# Mutating a minibinder against ribosomal protein L7ae

The starting design is a 93-residue minibinder that rests its second and third helices against a mostly helical face of the 50S ribosomal protein L7ae from a Clostridiaceae bacterium.

Target sequence: MTAKHNKERPVEAEMTPKRVLSFIGLAAKAGKIVAGFDGVSMSIGQKTVKLVIIARDTSPGTAKKIESLCNNEHVPVYRFFEKDAIGDALGKSPKAIVAVTDDNFSKEIANKLDRLIRTMAE

Starting binder: RAEAEALQARFLERLPALSPDKARKVRGIIKTGFTALLNDIDERAARRRRAAAGGGPPPPGPPVPPPEEDEEEIEISMEDLQEFLERTIAEAQ

Backbone model:
């Protein structure tokens, strides 16, 4: 009953995985998403990637390889969602890795993910 | 549907205040976002009409993906699109 009130503002803190995935789907329709290990790896090398999401059920070796590439290029990385959820949001088969290639979409997705993670850490 | 189209028009009216390059980029984002939103709205309305009419029984043949009856499935939020576009335009100015 104690000290949880200051983060419970009436923002309809409805930041849910579904809501973030819906916005990722919008970004994909806008042509600002690259999916799959090969495409994401290439885009990171071309310096067009602004944010990467790695599905939580991605193998550790694959995840570590992408994380290393992102670290070298100073690209933020999030470990969130499942392959199936990401694939469904894109209207595609399950995807282990998705990259956002637009500054504006990337900022909004990061904002939503940060809020989601903060809510869950509470 | 008409609310979404009105909101789209409001955003398009703000483009002349931006530089030509930024206006072109933001226009593309607006069109793509609202096209996706309007299609989603239309699909949800069609799905509800099928459900209200009793919906067809599932075919007996090989299973097909069941129709999505949940409105909580992945839906594009007009509020999220609006918030995104407001922020995008503000940064472009």
């Amino acid at each position: 009953m104690t000290a949880k009130h200051n983060k419970e503002r009436p923002v309809e803190a409805e930041m849910t995985p579904k809501r973030v995935l819906s916005f990722i789907g919008l970004a994909a329709k806008a042509g600002k998403i690259v999916a799959g290990f090969d495409g994401v790896s290439m885009s990171i090398g071309q310096k067009t990637v602004k944010l990467v999401i790695i599905a939580r059920d991605t193998s550790p070796g694959t995840a570590k390889k992408i994380e290393s590439l992102c670290n070298n290029e100073h690209v933020p990385v999030y470990r969130f969602f499942e392959k199936d959820a990401i694939g469904d949001a894109l209207g595609k088969s399950p995807k282990a890795i998705v990259a956002v290639t637009d500054d504006n979409f990337s900022k909004e997705i990061a904002n939503k993910l940060d809020r989601l993670i903060r809510t869950m850490a509470e | 549907r008409a609310e979404a189209e009105a909101l789209q028009a409001r955003f398009l009216e703000r483009l002349p205040a931006l530089s030509p390059d930024k206006a072109r980029k933001v226009r593309g984002i607006i069109k793509t976002g609202f096209t996706a939103l309007l299609n989603d709205i239309d699909e949800r309305a069609a799905r509800r009409r099928r459900a209200a009419a009793g919906g067809g029984p599932p075919p007996p043949g090989p299973p097909v993906p069941p129709p999505e009856e949940d409105e909580e499935e992945i839906e594009i939020s007009m509020e999220d699109l609006q918030e995104f576009l407001e922020r995008t335009i503000a940064e472009a100015q």

Helix 3 makes most of the contact. Its F84 nestles among target F23, N104, F105 and E108, and its I74 lies against target L21, S22 and A89. Salt bridges join binder D80 to target R19 and K112, binder R87 to target E108, and binder E91 to target K107. From helix 2, T32 and A36 touch target A30 and K29, respectively.

Every structure here, like every gain, loss or tie, is computed rather than measured. Each trial mutates the current lead, meaning the best binder so far.

## Trial 1: E71->Q

Relative to the starting design, E71->Q is predicted to bind about the same. The mutation removes a negative charge from helix 3, but neither glutamate nor glutamine keeps in contact with the target. The lead retains E71.

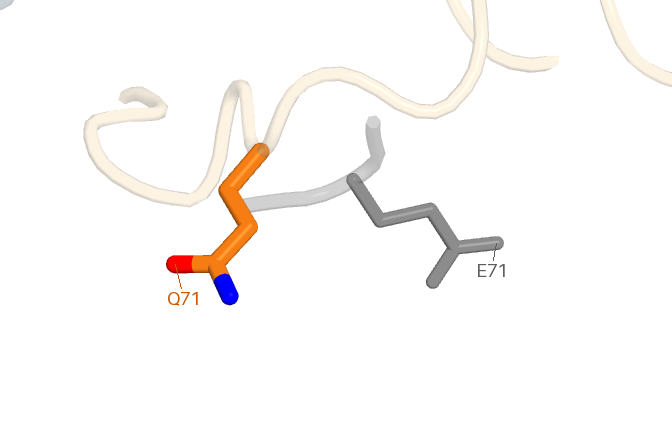
E71->Q, with the old side chain gray and the new one orange; target residues, blue in close-ups, are too distant to appear. In every panel, a dashed line is a polar contact in that particular model; the text counts only contacts that most of the models share.

## Trial 2: I74->L

Carrying I74->L, the modelled complex appears about as stable as with the current lead. Leucine still touches target L21 and A89 and trades S22 for K18, while binder A36 loses contact with target K29. This spot on helix 3 seems to accept either hydrophobic shape, and I74 stays.

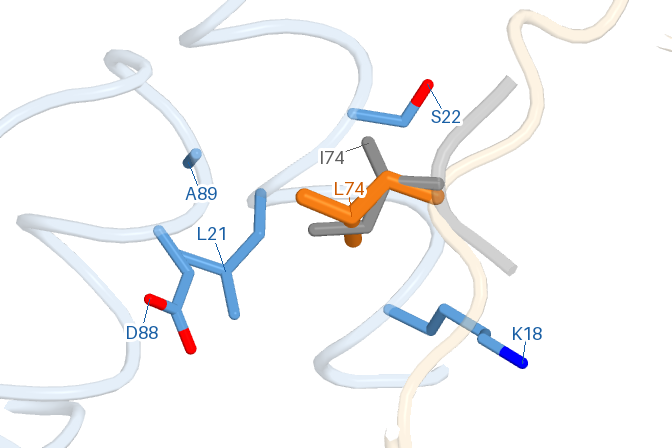
I74->L beside target K18, L21, S22, D88 and A89.

## Trial 3: F84->N

Here F84->N sharply lowers predicted binding. The phenylalanine ring on helix 3 meets the aromatic target residues F23 and F105, along with N104 and E108. With asparagine, the binder cannot be placed reliably. A small polar amide probably cannot replace that broad nonpolar surface, and the mutation is dropped.

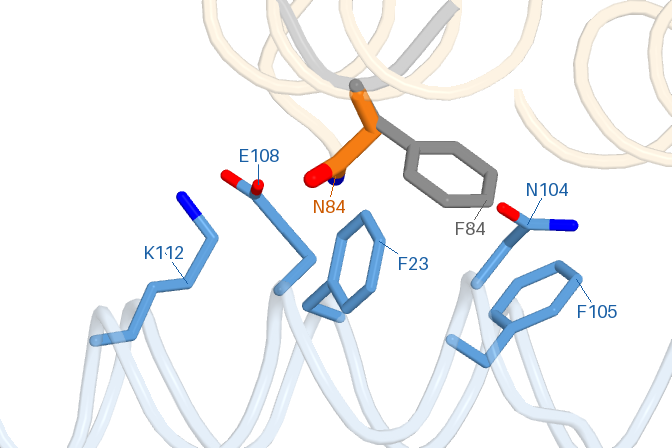
F84->N overlaid on the earlier pose, with target F23, N104, F105, E108 and K112.

## Trial 4: T88->P

T88->P is expected to weaken binding greatly. Threonine only grazes target N104, yet the proline variant has no dependable binding position. The likely cause is the backbone: proline lacks the amide hydrogen that a helix needs and could distort helix 3 a turn away from binder F84. T88 remains.

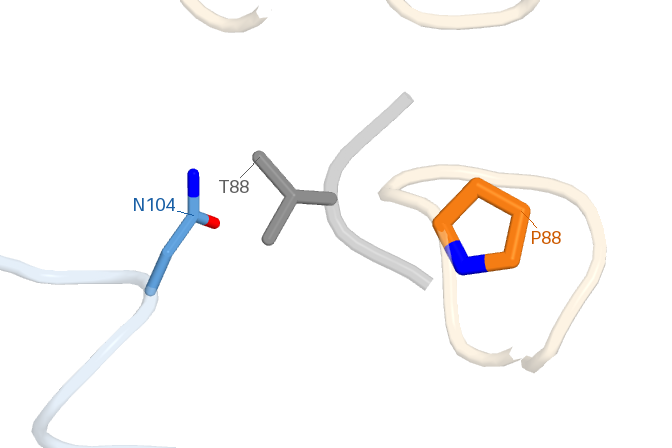
T88->P near target N104.

## Trial 5: E73->H

Compared with the current lead, E73->H is predicted to bind about equally well. This helix 3 glutamate just brushes target K18, and histidine finds no lasting partner, so there seems little to lose. The lead is unchanged.

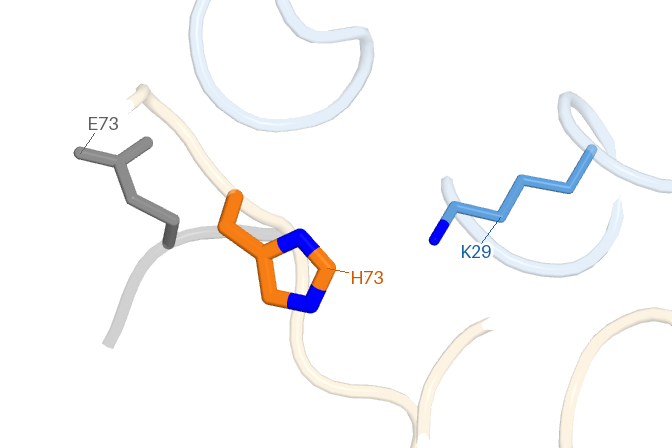
E73->H, shown with target K29.

## Trial 6: D80->Y

With D80->Y, the computed complex looks far less stable than with the current lead. The helix 3 aspartate lies against target R19 and K112 and pairs with their positive charges. Tyrosine leaves the binder without a convincing placement, possibly through lost charge, added bulk or both. D80 stays.

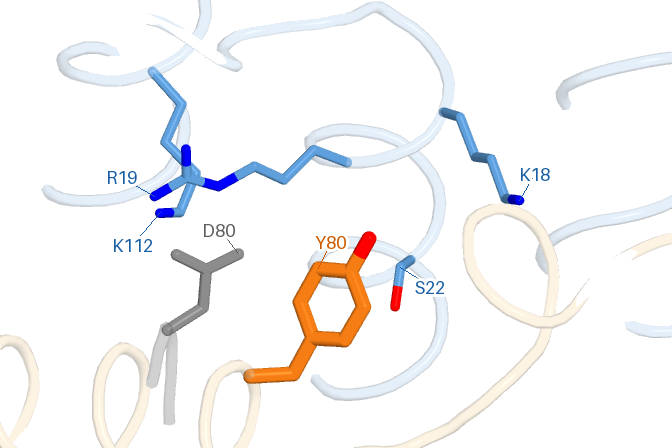
D80->Y overlaid on the earlier pose, with target K18, R19, S22 and K112.

## Trial 7: E73->A

Here E73->A keeps predicted binding roughly steady. A glancing contact with target K18 gives way to one with target S22. Together with the histidine result, this suggests that binder position 73 contributes little in this pose. Alanine is not carried forward.

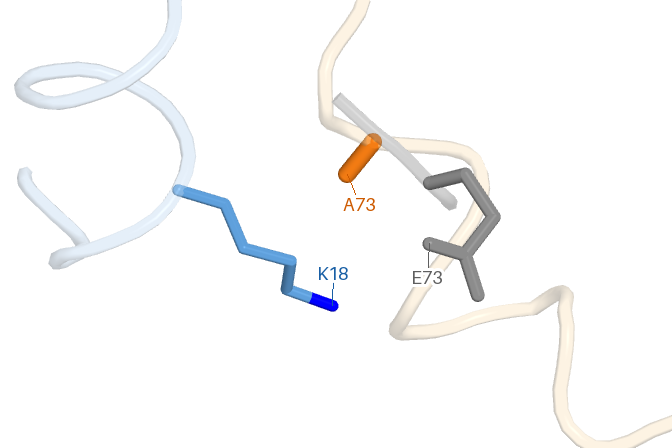
E73->A near target K18.

## Trial 8: S77->A

S77->A is expected to improve binding, and it becomes the current lead. Serine only skims target S22 and alanine holds no steady contact, so the position's own contacts do not explain the gain.

The binder does shift, however. Its A36 now meets target L26 and A30, and its I76 meets target R19. In exchange, binder I74 leaves target A89, and the backbone hydrogen bond between binder E75 and target S22 disappears. Alanine favors helices more than serine does, so it may steady helix 3 and help it settle differently.

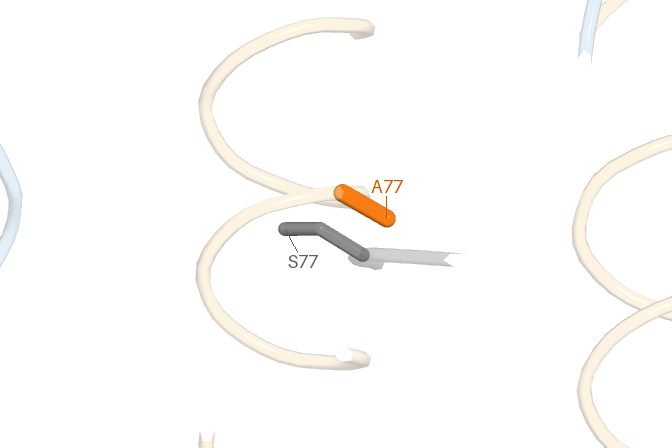
S77->A, with no target residue near enough to draw.

## Trial 9: P62->S

Relative to the current lead, which now carries A77, P62->S is predicted to bind much the same. Serine should loosen this binder loop, but neither residue engages the target. P62 is kept.

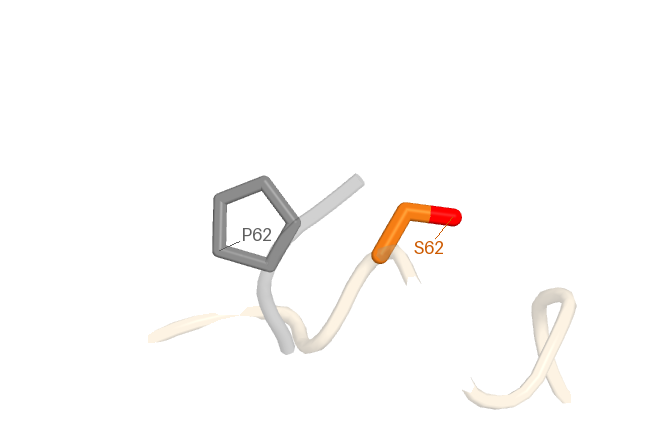
P62->S, with no target residue in drawing range.

## Trial 10: P60->G

Carrying P60->G, the modelled complex appears about as stable as before. This loop position also lacks a lasting target contact, whether it holds rigid proline or flexible glycine. The lead stays as it is.

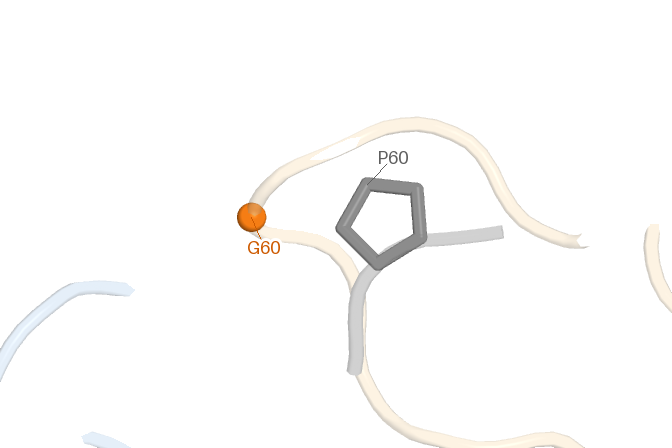
P60->G, with the target too far away to show.

## Trial 11: D80->Y

Here D80->Y, now alongside A77, steeply lowers predicted binding. In the shifted pose, the aspartate touches target F23 as well as pairing with target R19 and K112. The tyrosine variant again yields no trustworthy pose, suggesting that a nearby aromatic partner cannot make up for the lost acid. The mutation is discarded.

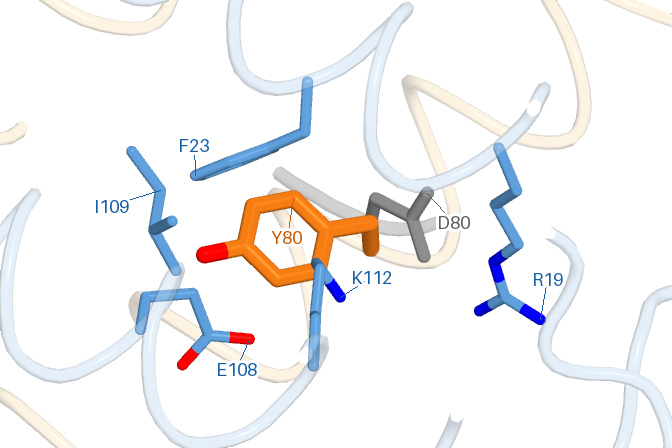
D80->Y overlaid on the earlier pose, with target R19, F23, E108, I109 and K112.

## Trial 12: R87->K

R87->K is expected to weaken binding. Lysine preserves the salt bridge from helix 3 to target E108 and even avoids arginine's closeness to the positive target R115. Elsewhere, though, binder E83 loses its salt bridges to target K112 and R115, and binder D40 comes away from target K29. Arginine's broad charged tip may help hold that wider arrangement together. R87 remains.

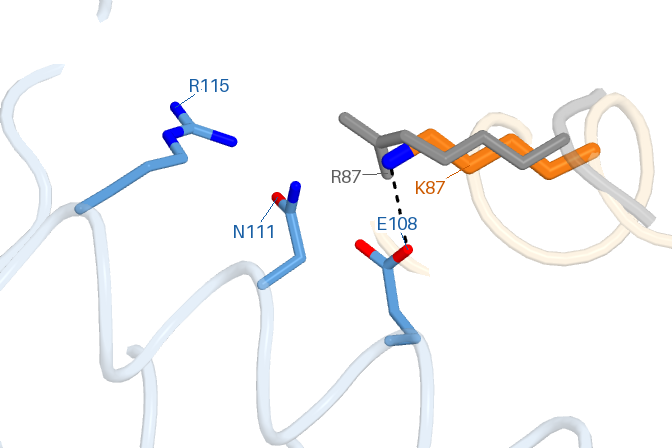
R87->K beside target E108, N111 and R115.

## Trial 13: F84->R

Against the current lead, F84->R is predicted to bind far worse. Phenylalanine fits among target F23, N104, F105 and E108, whereas arginine gives no reliable pose. Although it could in principle pair with target E108, its charge is probably a poor match for the aromatic patch. F84 stays.

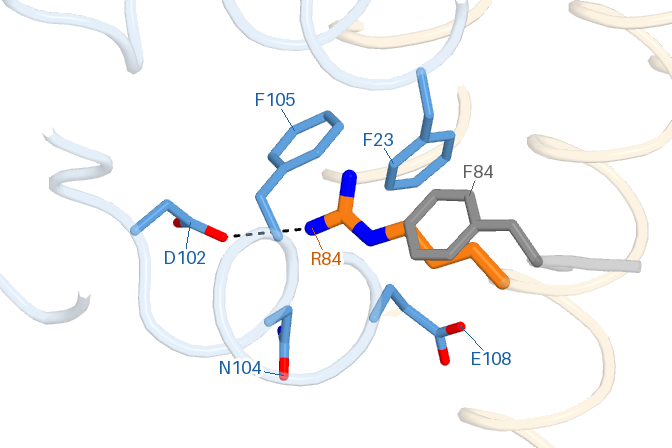
F84->R among target F23, D102, N104, F105 and E108.

## Trial 14: D80->E

With D80->E, the computed complex appears more stable, and this variant becomes the current lead. Glutamate keeps aspartate's contacts with target R19, F23 and K112, including the salt bridges. Elsewhere, binder T32 gains contact with target F105 and binder I76 with target K18, while binder E73 loses a salt bridge to that lysine. The extra methylene may let the charges stay paired while the binder seats itself better.

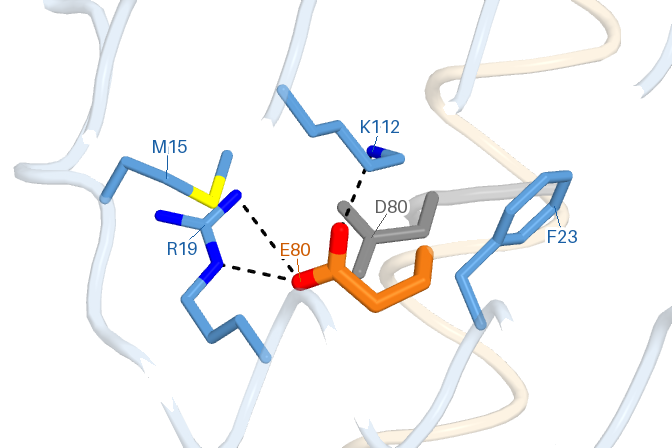
D80->E with target M15, R19, F23 and K112.

## Trial 15: L81->N

Here L81->N, added to S77->A/D80->E, greatly lowers predicted binding. Both side chains reach from helix 3 to target L26, so the contact alone does not explain the drop. Plausibly, asparagine gives up water to sit against a leucine side chain that offers no hydrogen bonds in return, and it is also a poorer helix former. L81 is kept.

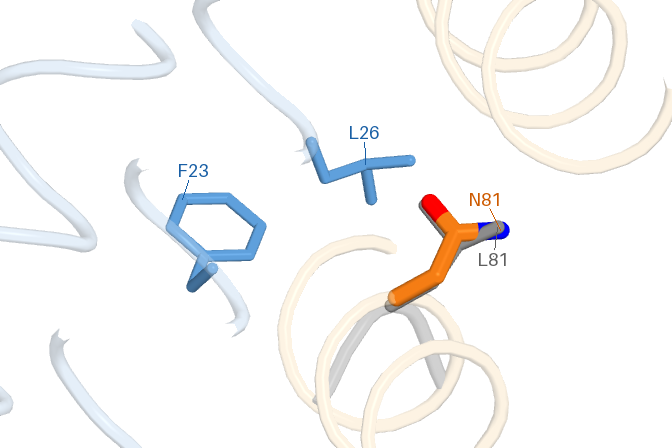
L81->N beside target F23 and L26.

## Trial 16: R87->K

R87->K, now alongside E80, is expected to weaken binding. Lysine retains the salt bridge to target E108, stays near target R115 and adds a hydrogen bond to target N111, but binder E80 no longer nestles against target K112. As in trial 12, the cost may lie elsewhere in the interface. The lead keeps R87.

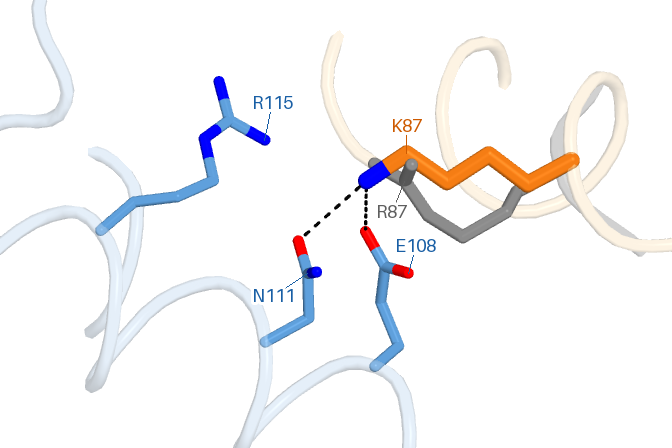
R87->K with target E108, N111 and R115.

## The final design: S77->A/D80->E

The best design overall carries S77->A/D80->E. It is predicted to bind far better than the start, with a confidently modelled interface.

Final binder: RAEAEALQARFLERLPALSPDKARKVRGIIKTGFTALLNDIDERAARRRRAAAGGGPPPPGPPVPPPEEDEEEIEIAMEELQEFLERTIAEAQ

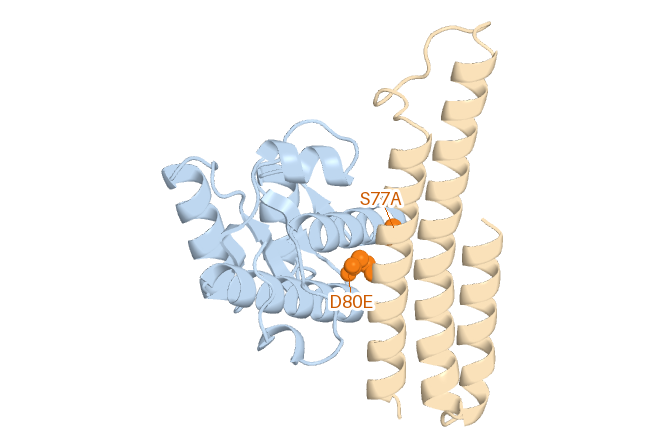
The final complex, with the target pale blue, the binder pale orange and the mutated side chains A77 and E80 as orange spheres.

## What this target wants from a binder

The predictions favor a helix with a nonpolar center and charged edges. The center is binder F84, an aromatic ring against target F23 and F105, and binder L81, a hydrophobic partner for target L26. Helix 2 adds support, with T32 on target F105 and A36 on target L26, K29 and A30, though neither position was mutated.

At the edges, binder position 80 needs an acid facing target R19 and K112, with glutamate preferred over aspartate. Binder position 87, facing target E108, does better with arginine than lysine. At binder position 77, alanine is favored over serine, and in the final model it makes a backbone hydrogen bond to target S22.

The mutations tried at binder positions 60, 62, 71, 73 and 74 make little difference. The predictions argue most strongly against asparagine at 81 or 84, arginine at 84, tyrosine at 80 and proline at 88. They favor keeping the center nonpolar, the charges paired and helix 3 unbroken.